User: The target is a PAS domain-containing protein from Enterobacterales.

Target sequence: QRNRRRRRELALLIKRFRSGAESLPDAVVMTTVEGNIFWCNGLAQHLLGFRWPEDNGQHILNLLRYPEFSHYLQQQEFSRPLTLQLNNEHYVEFRVMPYSEGQLLMVARDVTQMRQLEGARRNFFANVSH

Starting minibinder: MSAYEALVEVIARAAGLSPEEAKEFLERGLKKSPGIEEAFEDAEELYEDAEDDEEKEAILRLMAILIFLAEGGDPEDYLDALEKVFSQ

Predicted complex (target, then binder):
């Protein structure tokens, strides 16, 4: 009874997280620790080329076929982000974090404009006038 | 302690903010969309009904992650700190 109640409560929380995450400016993907996708938001479909619900249960490496990404997941060292240039010329910063037993939350942020701004900011001296 | 107050404390500790700064941070995140605000309302109910600290921590962790992502800040600054807030 206690384990059934806890599983139900966790499922409700995850469902609510998914609803909130749909509005985020980042692509969000939820996987098992083995890498099998069980949810992603709309931006993940657009930015990463996932199709939902068609890709439900697919291994994420079948969809994101980048050697750097495969290496990142295999090392299981997620304290540092991974910046990856996608085939669509976007630069995406990936972060992976465990949030529940056997499950991973993956966030992919389009950093193309940020990298452009960072380059311009480094070359641009901040004027003392503001 | 309410879910709101507990989440403010988590954000303050993870982001190195004063309580007032953390409250403003949380409020901005909640107002980013109706979906985030609704998620928090449901999280409040789950938090009040939680039987132990493990359940409460899971709720706070997921909501803190949602708020940090909603604010669009640099996650590098907060993710390790957030994990430390919940570790022993």
């Amino acid at each position: 009874q206690r384990n059934r109640r806890r599983r139900r409560e966790l499922a409700l929380l995850i469902k609510r997280f998914r609803s909130g995450a749909e509005s985020l400016p980042d692509a969000v993907v939820m996987t098992t620790v083995e890498g099998n996708i069980f949810w992603c938001n709309g931006l993940a479909q657009h930015l990463l080329g996932f199709r939902w619900p068609e890709d439900n249960g697919q291994h994420i490496l079948n969809l994101l076929r980048y050697p750097e990404f495969s290496h990142y997941l295999q090392q299981q060292e997620f304290s540092r982000p991974l910046t990856l240039q996608l085939n669509n010329e976007h630069y995406v910063e990936f972060r992976v974090m465990p949030y529940s037993e056997g499950q991973l939350l993956m966030v992919a942020r389009d950093v193309t404009q940020m990298r452009q701004l960072e380059g311009a900011r480094r070359n641009f001296f901040a004027n003392v006038s503001h | 302690m309410s879910a709101y107050e507990a989440l403010v404390e988590v954000i303050a500790r993870a982001a190195g903010l004063s309580p007032e700064e953390a409250k403003e941070f949380l409020e901005r995140g909640l107002k980013k969309s109706p979906g985030i605000e609704e998620a928090f309302e449901d999280a409040e109910e789950l938090y009040e009904d939680a039987e132990d600290d493990e359940e409460k921590e899971a709720i706070l962790r997921l909501m803190a992650i949602l708020i940090f992502l909603a604010e669009g800040g640099d996650p590098e600054d907060y993710l390790d700190a957030l994990e430390k807030v919940f570790s022993q």

Reply: All the structures and binding effects described here are computed predictions, not laboratory measurements.

User: What happens if binder glutamate 51 goes to aspartate and leucine 66 to glutamate?

Reply: The starting design has no reliable pose, so neither residue has known partners. The predicted effect is negative. The mutant also lacks a trustworthy placement, leaving no contacts to explain the result, and the start remains the running best.

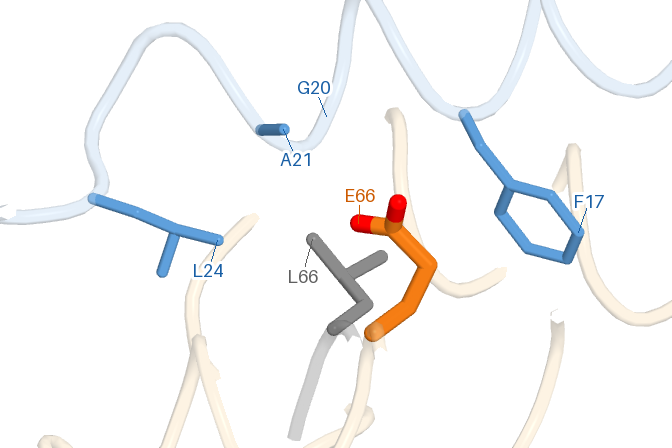
Leucine 66 to glutamate near target Phe17, Gly20, Ala21 and Leu24, with the old side chain gray, the new one orange and target residues blue. In every panel, a dashed line is a polar contact in that particular model; a bond that most other predictions lack is treated as absent in the text.

User: What about methionine 63 to isoleucine and aspartate 74 to asparagine?

Reply: Met63 in helix 4 and Asp74 in a loop have no established contacts either. Here the predicted effect is positive, and both edits enter the running best. A credible pose appears, with Ile63 grazing target Leu13 and Asn74 lying against target Arg95, hydrogen bonding to it and Arg109. The amide seems to suit these arginines, though either edit could be responsible.

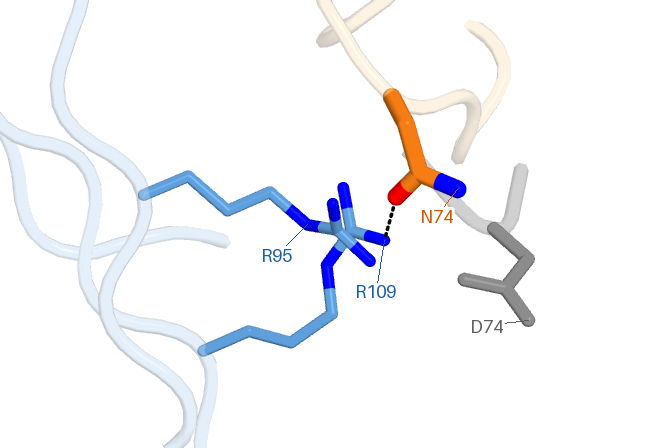
Aspartate 74 to asparagine, with the binders superimposed, beside target Arg95 and Arg109.

User: Suppose leucine 62 and leucine 66 go to methionine, and leucine 69 to histidine.

Reply: All sit in helix 4. Leu62 packs against target Leu13, Phe17 and Tyr99, Leu66 against Phe17, Gly20, Ala21 and Leu24, and Leu69 against Leu24 and Val107. The predicted effect is strongly negative, and the pose becomes unreliable. Flexible methionines and a polar histidine probably fit this hydrophobic surface less well.

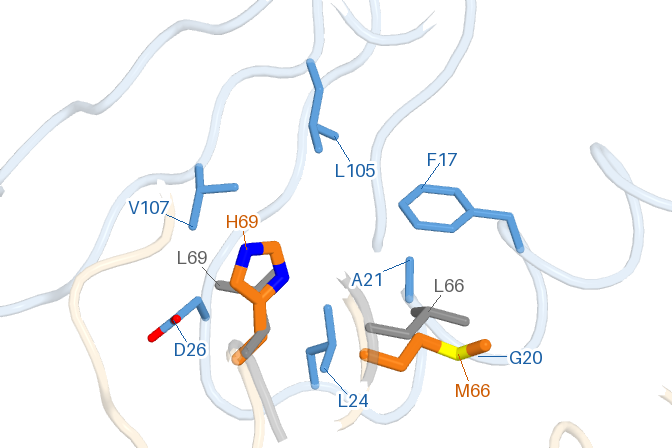
Leucine 69 to histidine and leucine 66 to methionine near target Phe17, Leu24 and Val107.

User: How about isoleucine 36 to proline, alanine 39 to leucine and isoleucine 59 to leucine?

Reply: In helix 3, Ile36 rests on target Gly20 and Ala39 on Arg16, while Ile59 in helix 4 meets target Leu13. The predicted effect is large and negative, with no dependable pose. Proline may distort the helix, and leucine may crowd the space alanine occupied.

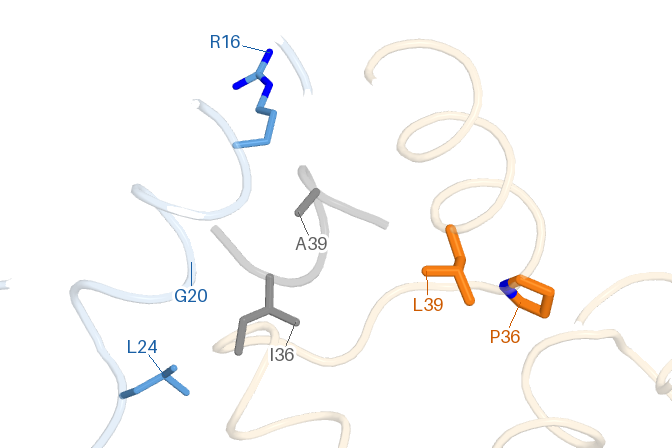
Alanine 39 to leucine and isoleucine 36 to proline, overlaid on the earlier pose near target Arg16 and Gly20.

User: And leucine 46 to phenylalanine, glutamate 55 to arginine and leucine 69 to serine?

Reply: Leu46 in helix 3 touches target Glu9 and Leu13. Glu55 in helix 4 lies near the like charge of target Glu9, and Leu69 covers target Leu24 and Val107. Together the edits have a sharply negative predicted effect, and the placement turns uncertain. Any relief of repulsion may be outweighed by serine's poor hydrophobic cover or phenylalanine's bulk.

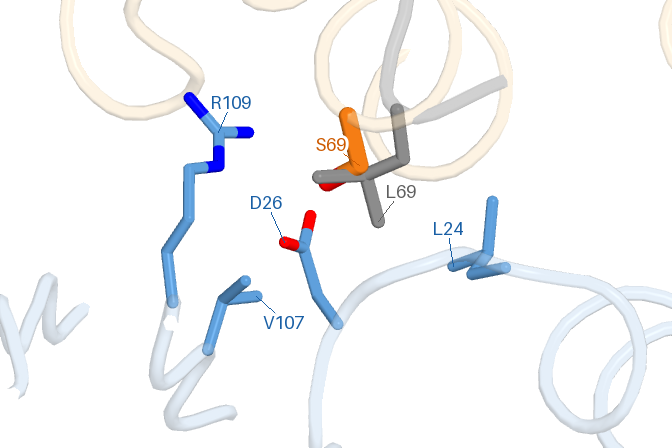
Leucine 69 to serine near target Leu24 and Val107.

User: What of serine 33 to threonine with leucine 46 to valine?

Reply: Ser33, in a loop, hydrogen bonds to target Ser23, and Leu46 leans on target Glu9 and Leu13. The predicted effect is negative, and no convincing pose remains. Valine may reach too short, or threonine's extra methyl may disturb the loop.

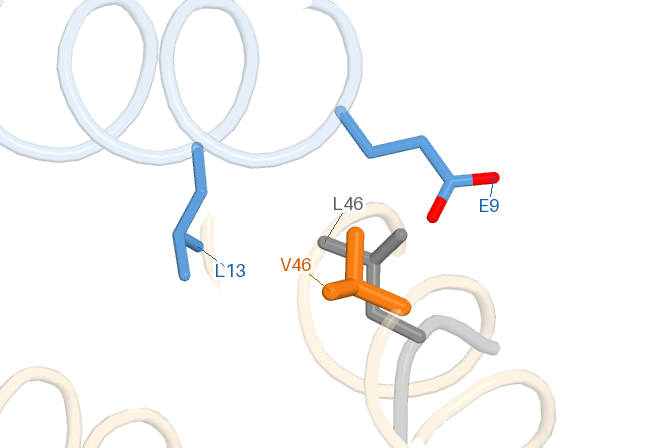
Leucine 46 to valine beside target Glu9 and Leu13.

User: What does glutamate 76 to aspartate do alone?

Reply: Glu76 in helix 5 lies along target Arg95 and forms a salt bridge with it. Shortening it has a negative predicted effect and leaves the pose in doubt. The charge is unchanged, so reach probably matters for pairing with the arginine.

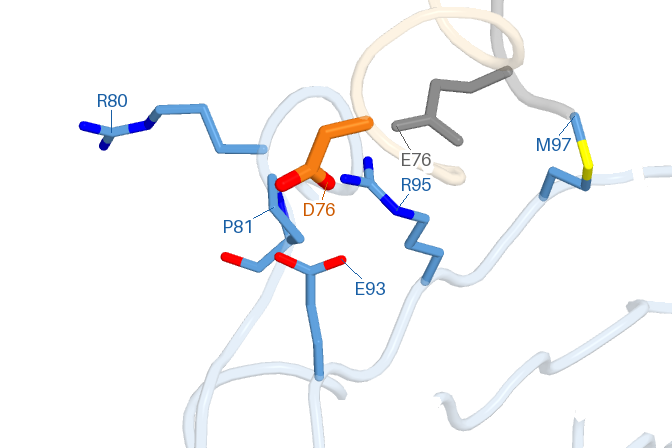
Glutamate 76 to aspartate, overlaid on the earlier pose near target Arg95 and Met97.

User: Consider aspartate 42 to asparagine, alanine 43 to proline and leucine 46 to alanine.

Reply: Along helix 3, Asp42 forms a salt bridge with target Arg16, Ala43 brushes Leu13, and Leu46 contacts Glu9 and Leu13. The predicted effect is heavily negative, without a credible pose. Losing a charge, interrupting the helix and removing hydrophobic bulk could each contribute.

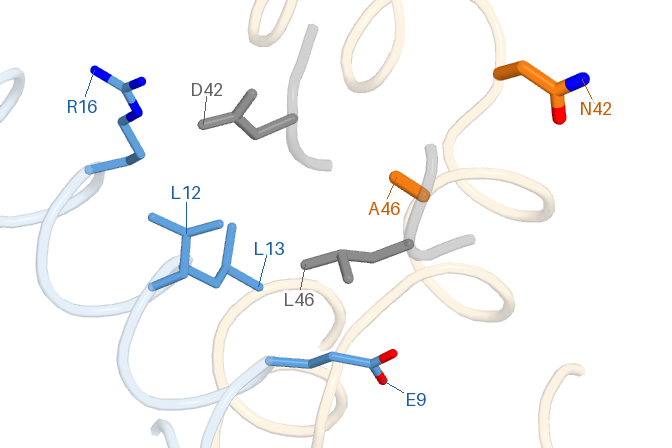
Aspartate 42 to asparagine and leucine 46 to alanine, overlaid on the earlier pose near target Glu9, Leu13 and Arg16.

User: What about alanine 12 to glutamate, phenylalanine 25 to lysine and glutamate 71 to isoleucine?

Reply: These lie in helices 1, 2 and 4, and none holds a steady contact with the target. The predicted effect is strongly positive, and all three join the running best. The new residues make no lasting contact either. Elsewhere, binder Asp49 gains a backbone hydrogen bond and Glu55 a salt bridge to target Arg5, and Leu62 reaches target Met30, while Ile65 leaves target Phe17. The benefit may come indirectly through the binder's fold.

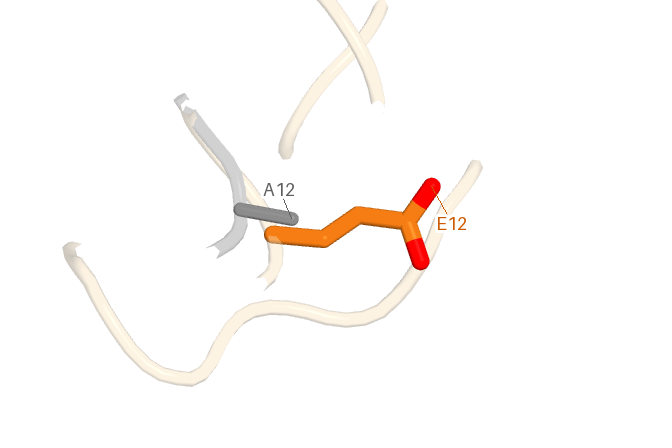
Alanine 12 to glutamate, with no target residue close enough to draw.

User: How do alanine 43 to serine and proline 75 to phenylalanine fare?

Reply: Ala43 grazes target Leu13, and Pro75 in helix 5 sits on target Met97. For this pair the predicted effect is very negative. Ser43 still grazes Leu13 and Phe75 touches both Arg95 and Met97, but binder Asp49, Asp52 and Glu55 lose contacts with target Arg5 or Arg6. Proline's rigidity may matter more than a large ring's added surface.

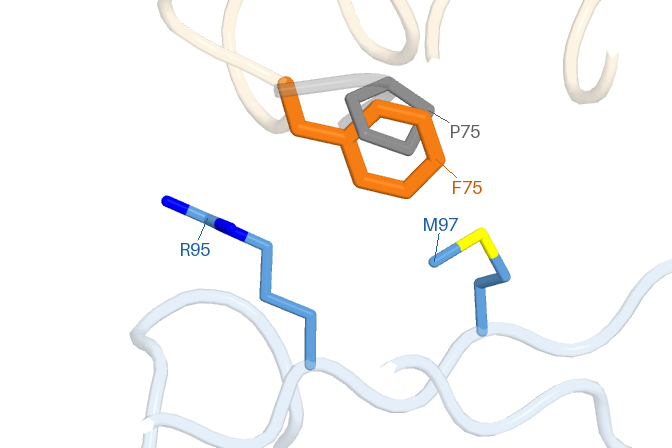
Proline 75 to phenylalanine beside target Arg95 and Met97.

User: Take alanine 43 to aspartate, alanine 50 to proline and aspartate 52 to phenylalanine.

Reply: Ala43 lightly touches target Leu13. In the loop after helix 3, Ala50 skims target Arg5 and Asp52 forms salt bridges with Arg2 and Arg6. A large negative effect is predicted. The pose shifts, Asp43 just reaches target Arg16, and Pro50 and Phe52 hold no steady contact. Helix 4 gains packing, but bonds to target Ser23 and Arg5 disappear. The loop probably needs its acidity and shape to meet the arginines.

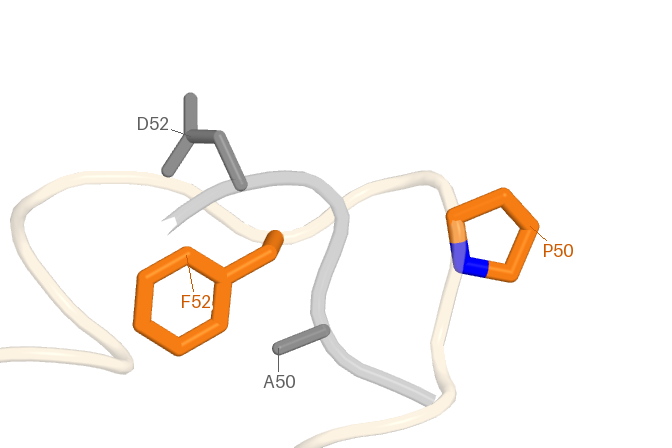
Aspartate 52 to phenylalanine and alanine 50 to proline, with the binders superimposed and no target residue close enough to draw.

User: And leucine 46 and leucine 62 to isoleucine, with leucine 79 to glutamine?

Reply: Leu46 meets target Glu9 and Leu13, Leu62 nestles among Leu13, Ile14, Phe17, Met30 and Tyr99, and Leu79 in helix 5 covers Met97. The predicted effect comes out strongly negative. Ile46 keeps its partners, Ile62 trades target Ile14 and Met30 for Leu10, and Gln79 only brushes target Pro98. The binder's acidic loop also loses bonds to target Arg5 and Arg6. Altered branching and added polarity may both loosen the hydrophobic fit.

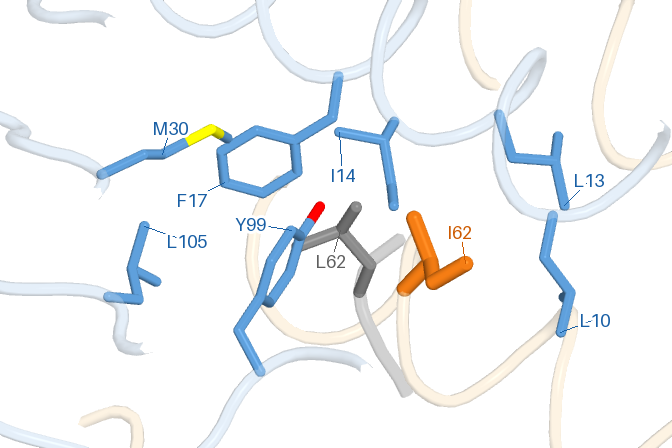
Leucine 62 to isoleucine among target Leu10, Leu13, Ile14, Phe17, Met30 and Tyr99.

User: What follows from glycine 35 to lysine, aspartate 52 to glycine and isoleucine 63 to methionine?

Reply: Gly35 in helix 3 skims target Arg16, Ser19 and Gly20, Asp52 pairs with Arg2 and Arg6, and Ile63 packs against Leu13. This mutant's predicted effect is negative. Lys35 rests on target Ser19, Met63 only grazes Leu13, and Gly52 has no stable partner. Binder Glu38 gains a salt bridge to target Arg16, but those to Arg5 vanish, suggesting again that the acidic loop matters.

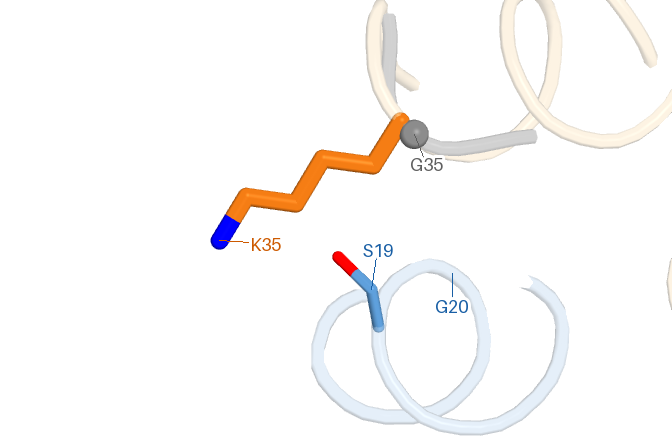
Glycine 35 to lysine beside target Ser19 and Gly20.

User: How about alanine 15 to glutamate, isoleucine 71 to leucine and lysine 84 to glutamate?

Reply: These residues of helices 1, 4 and 5 have no regular target partners. The predicted effect is steeply negative. Their replacements have none either, though binder Asp49 and Glu55 release target Arg5 and Leu62 leaves target Ile14. Direct contacts do not explain why.

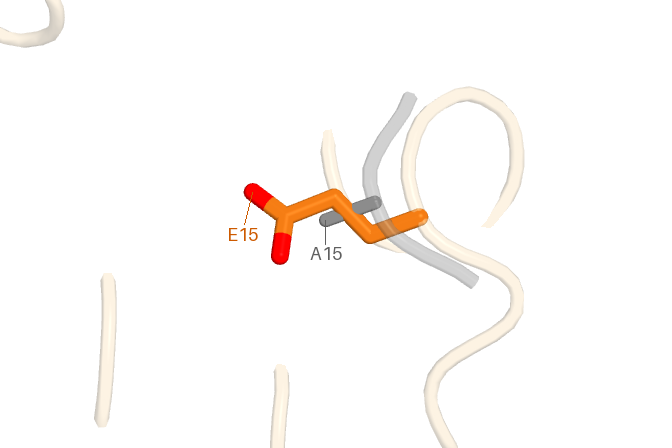
Alanine 15 to glutamate, with no target residue within drawing range.

User: Suppose serine 33 goes to glycine, aspartate 52 to glutamate and leucine 62 to valine.

Reply: Ser33 bonds to target Ser23, Asp52 pairs with Arg2 and Arg6, and Leu62 fills the hydrophobic patch around Phe17. The prediction is a negative effect. Gly33 has no hydroxyl for Ser23, Val62 misses target Met30, and Glu52 holds no salt bridge despite its charge. Bonds to target Arg5 go too. Side-chain length appears to matter alongside chemical class.

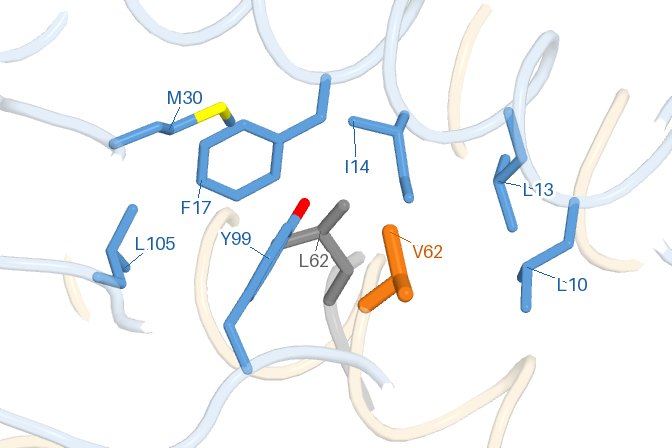
Leucine 62 to valine among target Leu13, Ile14, Phe17, Met30 and Tyr99.

User: What about lysine 25 to phenylalanine and glutamate 44 to leucine?

Reply: Neither Lys25 in helix 2 nor Glu44 in helix 3 steadily touches the target. The predicted effect is negative by a wide margin. The new residues stay off the interface, while binder Glu51, Glu55 and Leu62 lose target Arg2, Arg5 and Met30, respectively. This fits a preference for lysine at 25, but Leu44 could equally be the cause.

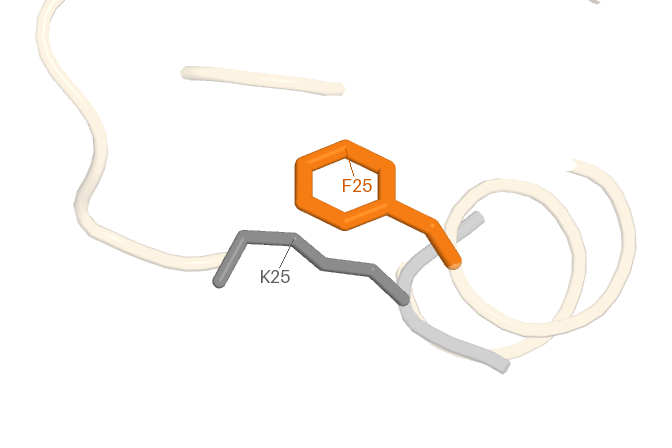
Lysine 25 to phenylalanine, with no target residue near enough to show.

User: And glutamate 37 to lysine alone?

Reply: Glu37 in helix 3 has no persistent target contact. Reversing its charge has a positive predicted effect, and the edit is carried into the running best. Lys37 has no steady partner either. Binder Ile63 gains target Phe17, while Asp52 and Glu55 let go of target Arg6. A better charge balance on this acidic helix might help, but the contacts do not settle it.

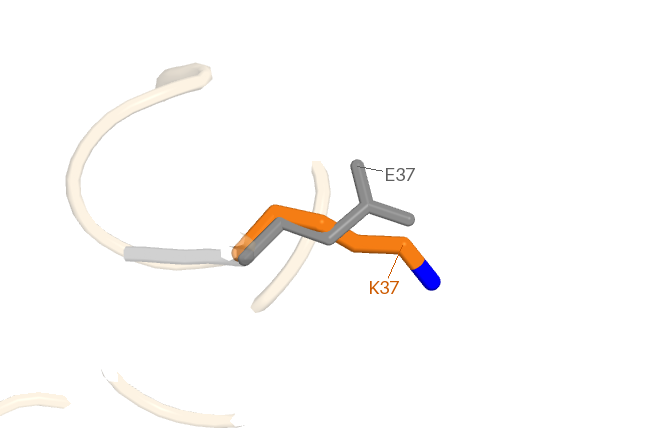
Glutamate 37 to lysine, with no target residue close enough to draw.

User: What does leucine 62 to alanine do?

Reply: Leu62 contacts target Leu13, Ile14, Phe17, Met30 and Tyr99. The predicted effect of trimming it is strongly negative. Ala62 keeps only the Leu13 packing and makes a backbone hydrogen bond to Tyr99, while binder Arg61 and Ile63 lose target Tyr99 and Leu13. This lone edit points to Leu62 as a hydrophobic anchor.

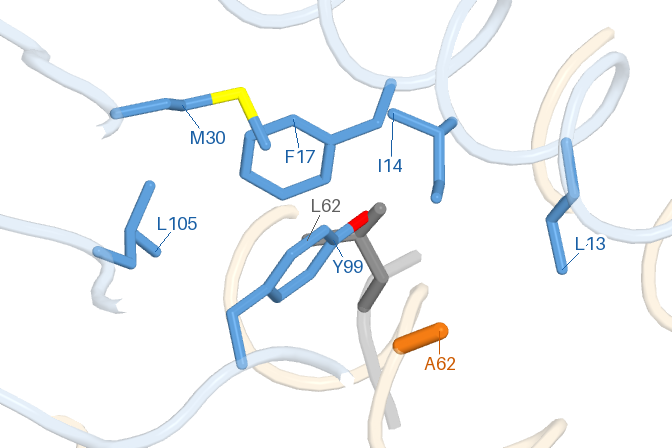
Leucine 62 to alanine among target Leu13, Ile14, Phe17, Met30 and Tyr99.

User: How about arginine 13 to lysine, phenylalanine 40 to tyrosine and asparagine 74 to lysine?

Reply: Binder Arg13 in helix 1 and Phe40 in helix 3 lack steady target contacts, whereas Asn74 hydrogen bonds to target Arg95. The predicted effect is negative. Lys13 and Tyr40 remain unengaged, Lys74 touches Arg95 without the hydrogen bond, and binder Ile63 leaves target Phe17. A positive charge beside the arginine is a plausible cause.

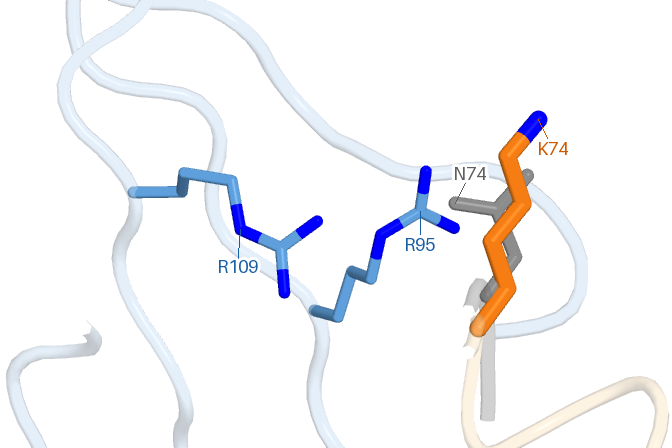
Asparagine 74 to lysine beside target Arg95 and Arg109.

User: Which design is best overall?

Reply: It is the mutant that added Lys37, which also carries Glu12, Lys25, Ile63, Ile71 and Asn74. It is predicted to bind far better than the start, with a confidently modelled interface.

Its sequence is: MSAYEALVEVIERAAGLSPEEAKEKLERGLKKSPGIKEAFEDAEELYEDAEDDEEKEAILRLIAILIFLAIGGNPEDYLDALEKVFSQ

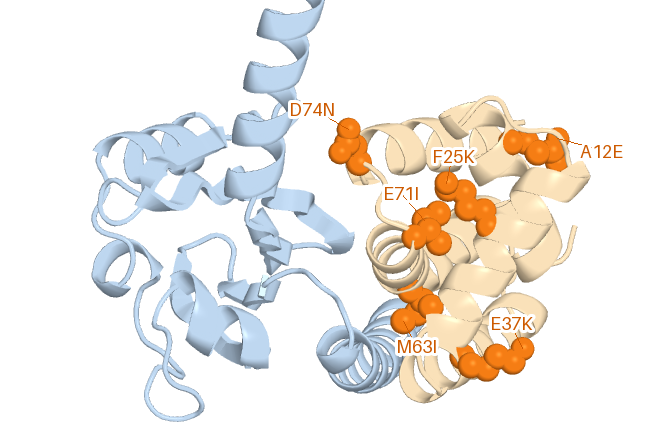
The final complex, with the target pale blue, the binder pale orange and side chains that differ from the start as orange spheres.

User: What does this target want from a binder?

Reply: The predictions favor a hydrophobic face on helix 4. Leu62 anchors it among target Leu13, Ile14, Phe17, Met30 and Tyr99, supported by binder Ile63, Ile65, Leu66 and Leu69. Helix 3 adds Ile36, a small Ala39 and Leu46 along the target's helix, while binder Pro75 and Leu79 cover target Met97.

Around this core, they favor acids of suitable length facing the target's arginines: Glu51, Asp52 and Glu55 toward Arg2 and Arg5, Asp42 toward Arg16, and Glu76 toward Arg95. Binder Asn74 and Ser33 supply neutral hydrogen bonds to target Arg95 and Ser23. Away from the interface, lysine is favored at binder position 37, as is the combination of Glu12, Lys25 and Ile71.

The clearest things to avoid are cutting Leu62 down to alanine and shortening Glu76. With less certainty, since those edits came in groups, the predictions also disfavor polar replacements for the interface leucines, prolines within helix 3, replacing Asp52, and a positive charge at position 74.